Side-chain substitutions in a minibinder against dihydroneopterin aldolase

The site on dihydroneopterin aldolase from a Thermoplasmatota archaeon posed a problem of mixed chemistry. Aromatic rings, prolines and aliphatic side chains lay among charged and polar groups, so a binder had to cover nonpolar surface without leaving polar atoms buried and unpaired. All structures and outcomes described here were computed, and none was tested by experiment.

Target sequence: MEKKKTESDKTSKKMKEGEKYFDCTDKERISFELGIKLGALFHQFIGTPVSSKNLKMLEDSIEKTTESQAFVKSAEVKINAPRSVEENEVGPFRYTTLTEEMIEAEVVVRYKNLKAVGKMEYIDEMSYPLMYIESIEKI

Starting binder, 68 residues: MKKIKDMTPEEFYKEFKKWVEEHPDIYEKLSKIFPNLSPIGIEVLMFSFYYDPDFTPESFEEFLKFFQ

The predicted pose of the binder on its target:
Amino acid sequence: MEKKKTESDKTSKKMKEGEKYFDCTDKERISFELGIKLGALFHQFIGTPVSSKNLKMLEDSIEKTTESQAFVKSAEVKINAPRSVEENEVGPFRYTTLTEEMIEAEVVVRYKNLKAVGKMEYIDEMSYPLMYIESIEKI
Amino acid sequence: MKKIKDMTPEEFYKEFKKWVEEHPDIYEKLSKIFPNLSPIGIEVLMFSFYYDPDFTPESFEEFLKFFQ
């Protein structure tokens, strides 16, 4: 009898093989995994062309690509496009590029009995794209 | 066409990679224009065109010209 493996099954097997390399607490592990996921989301998509027309599809696609990664339970992405992009919806050339000021995200990861919520947002008073752990809880 | 939000990550990944693999010419053109965009960023951009009901060869060429 043939058993068809999915991409999720292959990823889970590789993650189990890697567990022996970690010498840390579960709380340290989930924090590390959340940090990687936030950093990847940020660095993989900065520079992507944005328009009013593609904005929702980009948000949804970034969410899904992030959710396909190990330990990720959900991702929510908001792209705050500049007004010039929104006002030029009708013209054929209405693009800007995704910058650190435009992206907000929430990523939820689970590891064993822990759940961590991480956030990414540009903090105007800091002039800085802050990535941070909002919470870690037992579940 | 099923909305992206209604897809599981597995369903999305399958549709996503299928579209990308079927259109290496689009990938190549975009990667030349956006040499600093990550491979996954190029692929996501490609996929946004897949879901755009107004996407045509003409509108794609206009997009390319805007960024050249």

Below, target residues are always labelled as such, and all others belong to the binder. In the starting model, binder helix 1 lay against the target helix bearing S61, K64 and T65. Helix 3 and the loop before it covered target Q44, F45 and G47 to P49, while phenylalanines of helix 4 gathered around target Y95. Each variant was made from, and compared with, the best design so far, called the incumbent.

1. The first variant combined S48K and F66S. S48, in helix 3, had grazed target N54, M57 and L58, and F66, in helix 4, had rested on target F93 and Y95. The predicted binding outlook was strongly negative, and the starting design was retained. No reliable pose emerged. A charge beside nonpolar residues, the loss of a ring, or both could have been responsible.

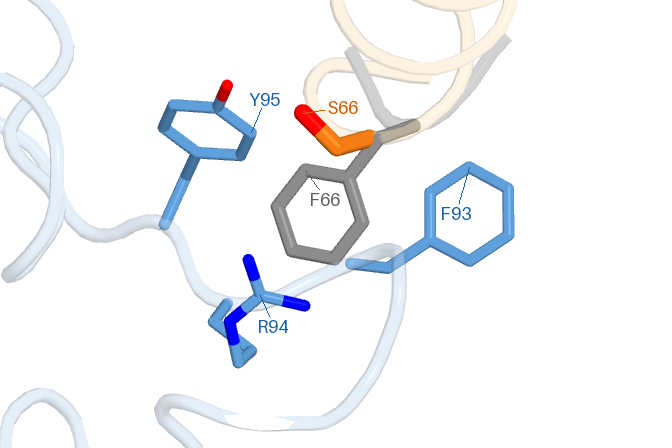
F66S near target F93, R94 and Y95, with the variant laid onto the earlier pose and, as in all close-ups, the old side chain gray, the new one orange and target residues blue. Each close-up shows one of several predicted models, with close polar atoms joined by dashes; a bond that most other predictions lack is treated as absent in the text.

2. E62I and F66I both altered helix 4, where E62 had no persistent target contact and F66 met target F93 and Y95. In the model, the pair seemed neutral for binding, and it was not kept. I62 also stayed clear of the target, while I66 touched only target Y95. An aliphatic side chain apparently could stand in for the ring.

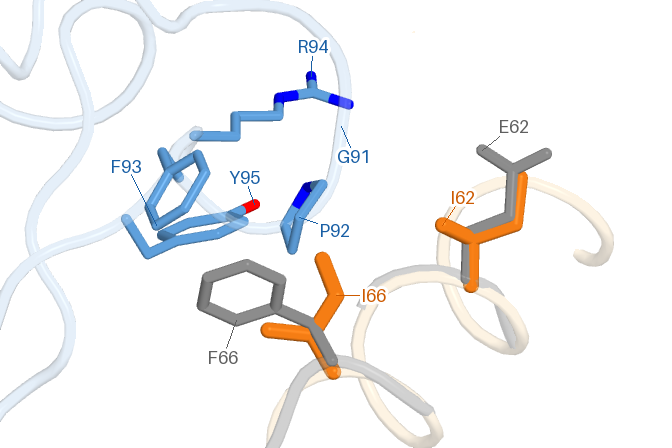
F66I and E62I, with target residues G91 to Y95.

3. L37F was paired with Y51F. The loop residue L37 had lain against target G47 and T48, and Y51, in helix 3, against target M57. With both introduced, predicted affinity fell sharply, and the incumbent stood. The binder could not be placed with confidence. A rigid ring may have fitted poorly against the target strand, although loss of the tyrosine hydroxyl was not tested separately.

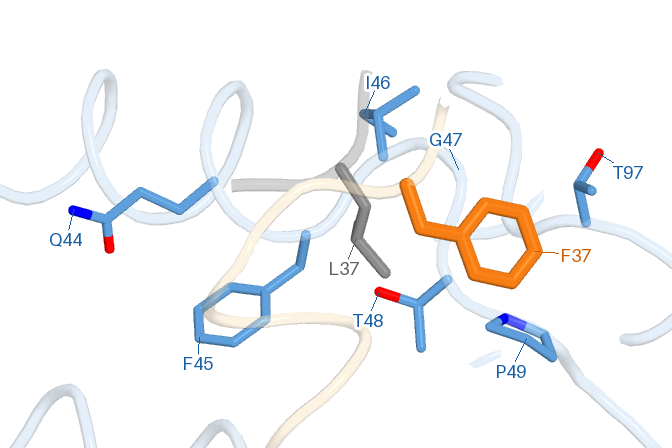
L37F, with target Q44 to P49 and T97.

4. E10D shortened a helix 1 residue with no steady contact, and L45D replaced a helix 3 leucine that touched target P49. The computed outlook was very unfavorable, and the variant was discarded. It gave no dependable pose. L45D was the likelier cause, since a carboxylate is costly to bury against proline, but the two effects were not separated.

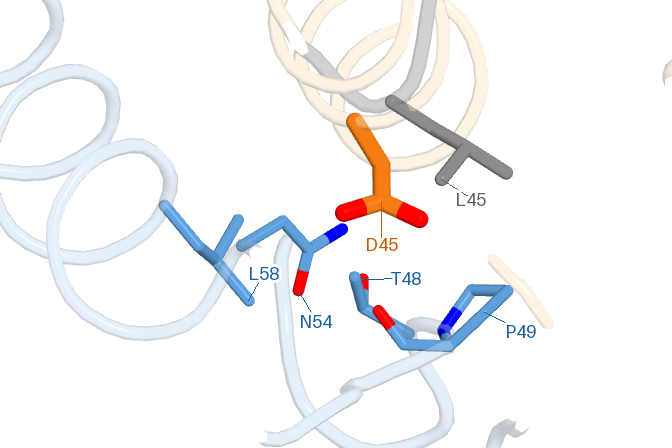
L45D, with target T48, P49, N54 and L58.

5. F63L and F66Q removed two rings from helix 4. F63 had contacted target P49 and Y95, and F66 target F93 and Y95. The pair appeared to hurt modelled binding severely and was dropped. No binding geometry was resolved, possibly because too little nonpolar surface remained around target Y95.

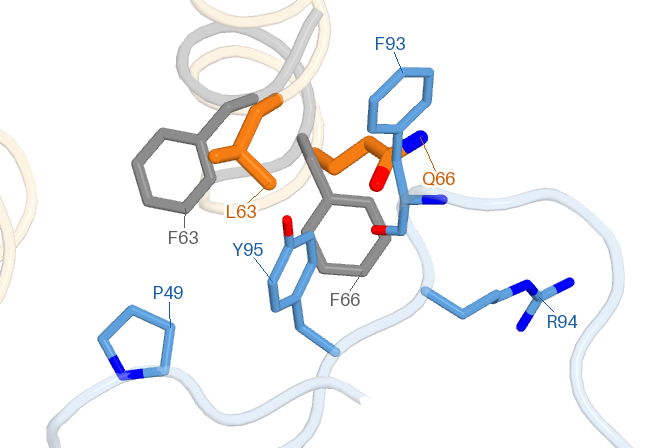
F66Q and F63L, with target P49, F93, R94 and Y95.

6. F66Q alone put an amide in place of the ring on target F93 and Y95. With this substitution, expected affinity fell, and the incumbent remained. The pose was again uncertain, suggesting that this design relied on nonpolar contact at position 66. The loss was smaller than in variant 5, implying that F63L had added to the damage there.

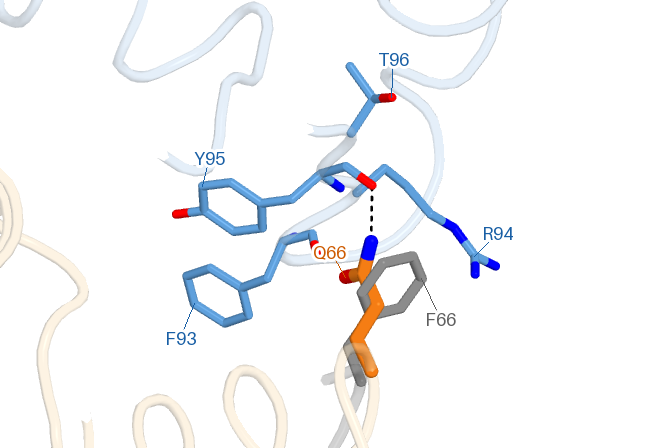
F66Q, with target F93 to T96.

7. K5E and I40E introduced two carboxylates. K5, in the N-terminal loop, had formed a salt bridge with target E63, touched target D60 and sat near target K56. I40, in helix 3, had covered target Q44 and F45. The predicted outlook was negative, and neither change was kept. E5 lay near the like charge of target D60, E40 retained only target Q44, and Y13 gained contact with target S68. Either repulsion or the uncovering of target F45 could explain the decline.

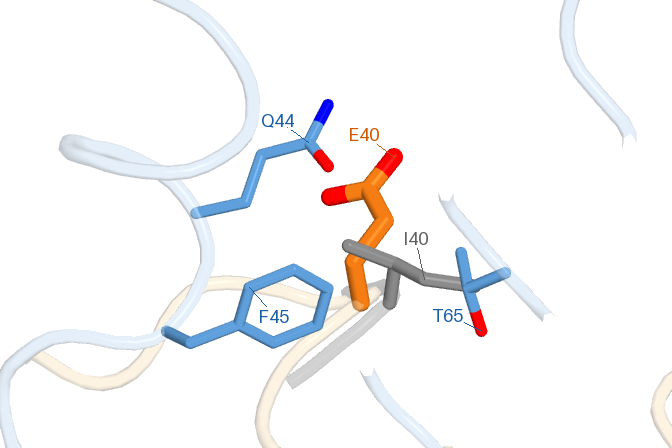
I40E, with target Q44, F45 and T65.

8. I4F enlarged a loop residue that leaned on target D60 and K64. It seemed to weaken binding in the model and was rejected. F4 kept those contacts, reached target M57 and made a backbone hydrogen bond to target K64. Elsewhere, Y13 met target S68, but D54 lost its salt bridge to target K53. These mostly added contacts did not readily explain the outcome.

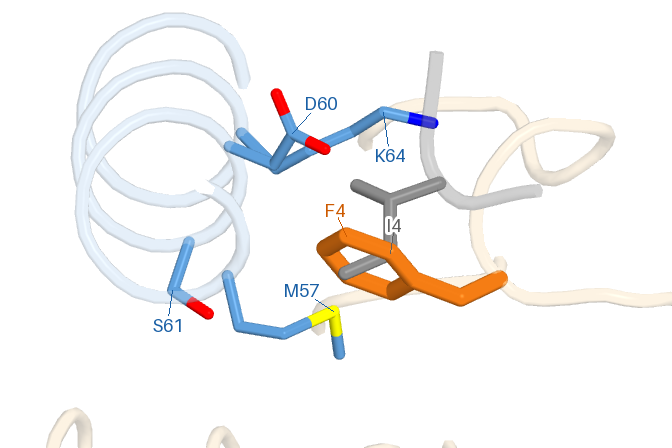
I4F, with target M57, D60, S61 and K64.

9. L37G deleted the loop side chain that lay over target G47 and T48. With glycine there, computed affinity dropped steeply, leaving the incumbent in place. No credible pose was obtained. Lost packing and a more flexible loop were plausible causes, and together with variant 3 the result suggested a preference for leucine's size and shape.

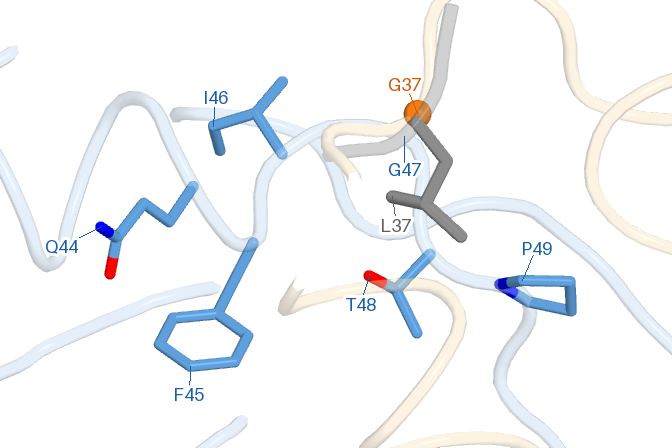
L37G, with target Q44 to P49.

10. L45Y was combined with D52Q. L45 had touched target P49, and the loop residue D52 had formed a salt bridge with target K53. The modelled outlook was unfavorable, and the pair was set aside. Y45 met target T48 and P49, and Q52 lay along target K53, N54 and M57. F34 gained target Y95 and S48 gained target M57, but F63 lost target P49 and Y95, and F67 lost target P49. The larger ring may have displaced helix 4, though the missing salt bridge could also have mattered.

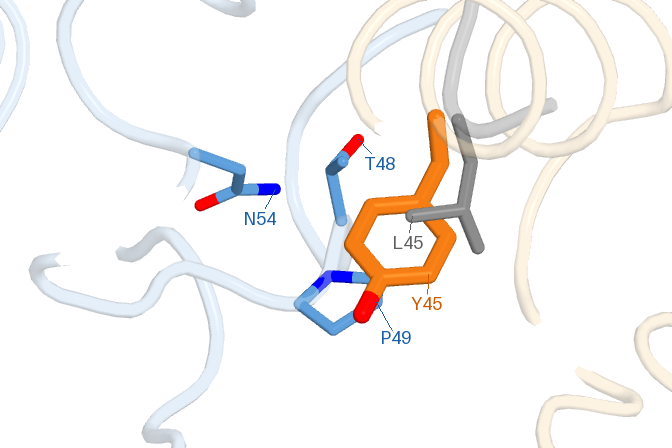
L45Y, with target T48, P49 and N54.

11. S48I replaced the serine that only brushed target N54, M57 and L58. It appeared to make little difference to predicted binding and was not adopted. I48 settled against target M57 and L58, while Y51 lost target M57. One nonpolar contact may simply have been traded for another.

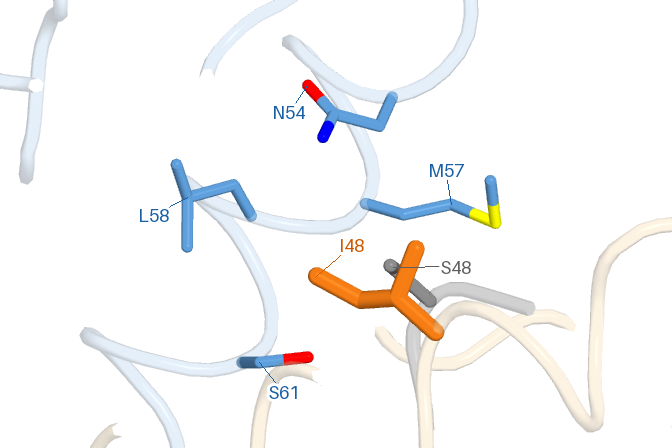
S48I, with target N54, M57, L58 and S61.

12. F66K placed a flexible, charged side chain where the ring had met target F93 and Y95. With lysine introduced, predicted affinity fell, and the starting design was still the incumbent. K66 touched only target F93. Since isoleucine had kept target Y95 without penalty in variant 2, that contact seemed the more valuable in this background.

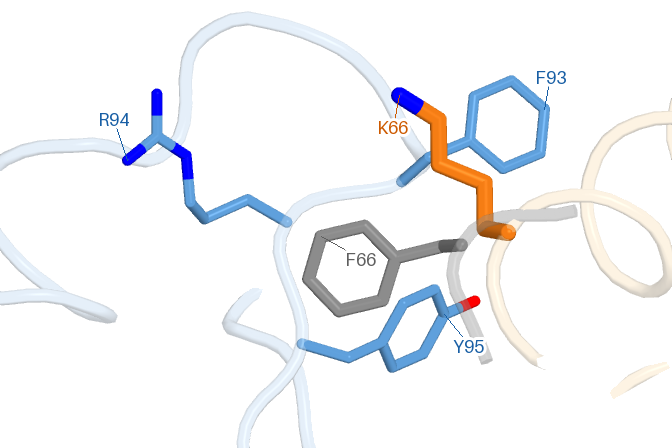
F66K, with target F93, R94 and Y95.

13. Y13M changed a helix 1 residue that had rested against target E7. The predicted binding outlook was positive, and this variant became the incumbent. M13 instead contacted target T65 and S68. The slim, flexible methionine probably fitted better against the target helix that its neighbors already engaged.

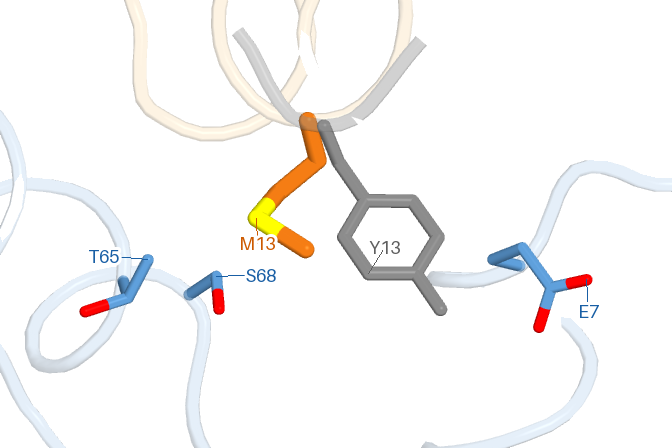
Y13M, with target E7, T65 and S68.

14. F63L was made alone on the M13 design, removing the ring that spanned target P49 and Y95. It seemed to impair computed binding greatly and was not retained. L63 touched target F93 instead, and the salt bridge from D54 to target K53 disappeared. Leucine apparently could not hold helix 4 in the same place, consistent with variant 5.

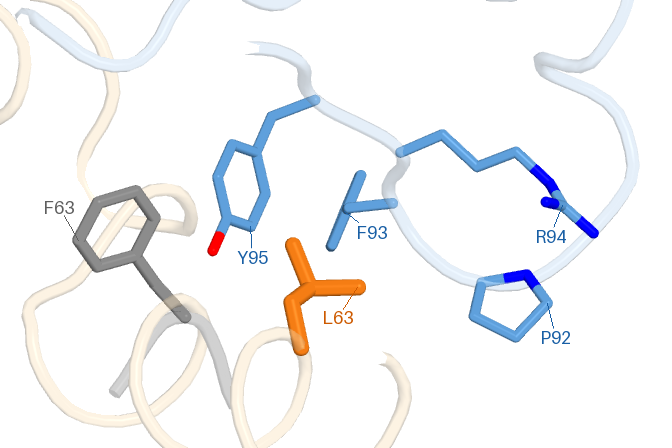
F63L near target P92 to Y95, with the old binder laid onto the new pose.

15. S48V and F66Q were introduced together. In the incumbent, S48 skimmed target N54, M57 and L58, and F66 lay on target P92 and Y95. With both in place, predicted affinity rose, and the pair was carried forward. V48 engaged target N54, M57 and L58, whereas Q66 scarcely reached target P92. I4, L45 and F47 gained contacts with target K64, T48 and M57, respectively, while F12 and F16 lost target T65 and V44 lost target S61. Valine may have filled the space more comfortably than isoleucine, offsetting the lost ring. Neither substitution was tested alone on the M13 design, so the credit remained uncertain.

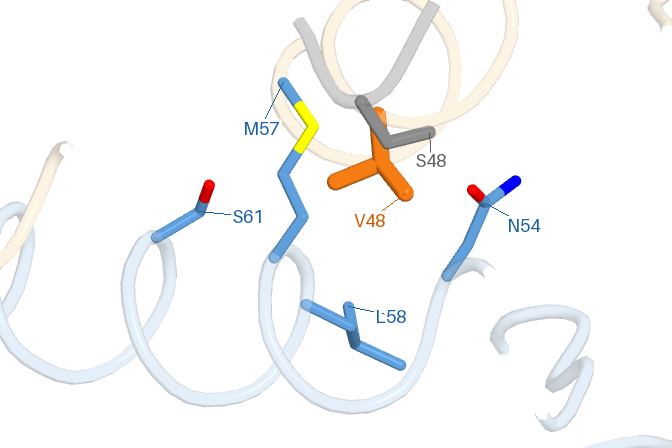
S48V, with target N54, M57, L58 and S61.

16. S59D replaced a helix 4 serine that was hydrogen-bonded to target R94 and Y95. The expected effect on binding was strongly negative, and serine was kept. D59 lost these bonds and touched target F93. Q66 now contacted target Y95 and hydrogen-bonded to its backbone, and F67 gained target P49, but I4, L45 and F60 lost target K64, T48 and P49, respectively. Despite the nearby arginine, a carboxylate seemingly could not replace a small hydroxyl able to donate a hydrogen bond.

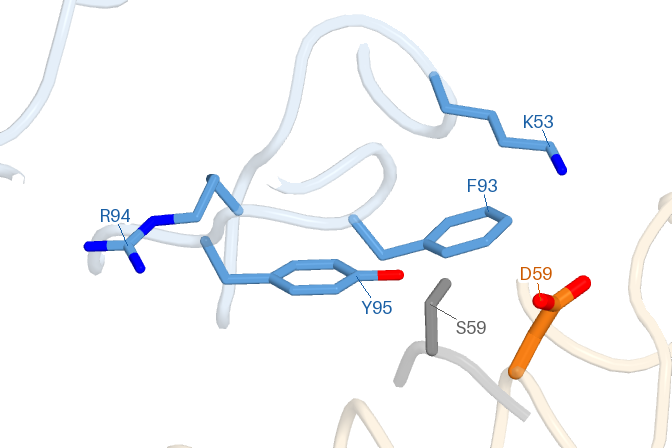
S59D, with target K53, F93, R94 and Y95.

The best design was variant 15, carrying Y13M, S48V and F66Q. It was predicted to bind far better than the starting design, and its interface was modelled with confidence.

Final sequence: MKKIKDMTPEEFMKEFKKWVEEHPDIYEKLSKIFPNLSPIGIEVLMFVFYYDPDFTPESFEEFLKQFQ

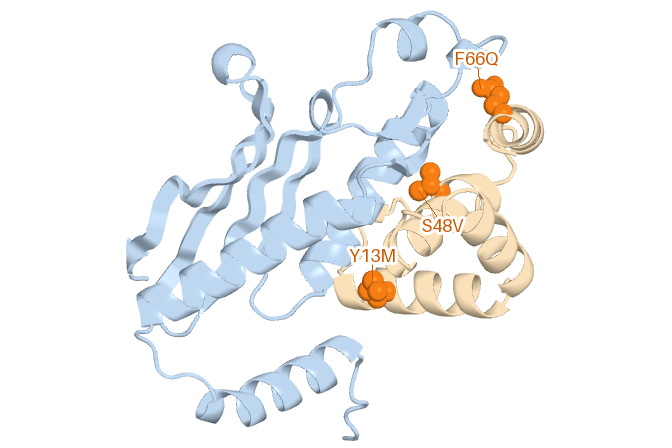
The final complex, with the target pale blue, the binder pale orange and the side chains from Y13M, S48V and F66Q as orange spheres.

Overall, the predictions favored closely fitted nonpolar side chains: leucine at 37 over target G47 and T48, leucine at 45 on target P49, and phenylalanine at 63 across target P49 and Y95, joined in the final model by F49 and F60. I40 and V44 covered target F45. Methionine at 13 suited target T65 and S68, and valine at 48, tested only with Q66, appeared to suit target N54, M57 and L58. Serines at 38 and 59 supplied hydrogen bonds, whereas the starting salt bridges were absent from the final interface. Position 66 preferred a nonpolar residue in the starting design but accepted glutamine alongside M13 and V48. The predictions disfavored glycine at 37, leucine at 63, aspartate at 59 and phenylalanine at 4. On the weaker evidence of paired substitutions, they also disfavored charge at 40, 45 or 48 and aromatic bulk at 37 or 45.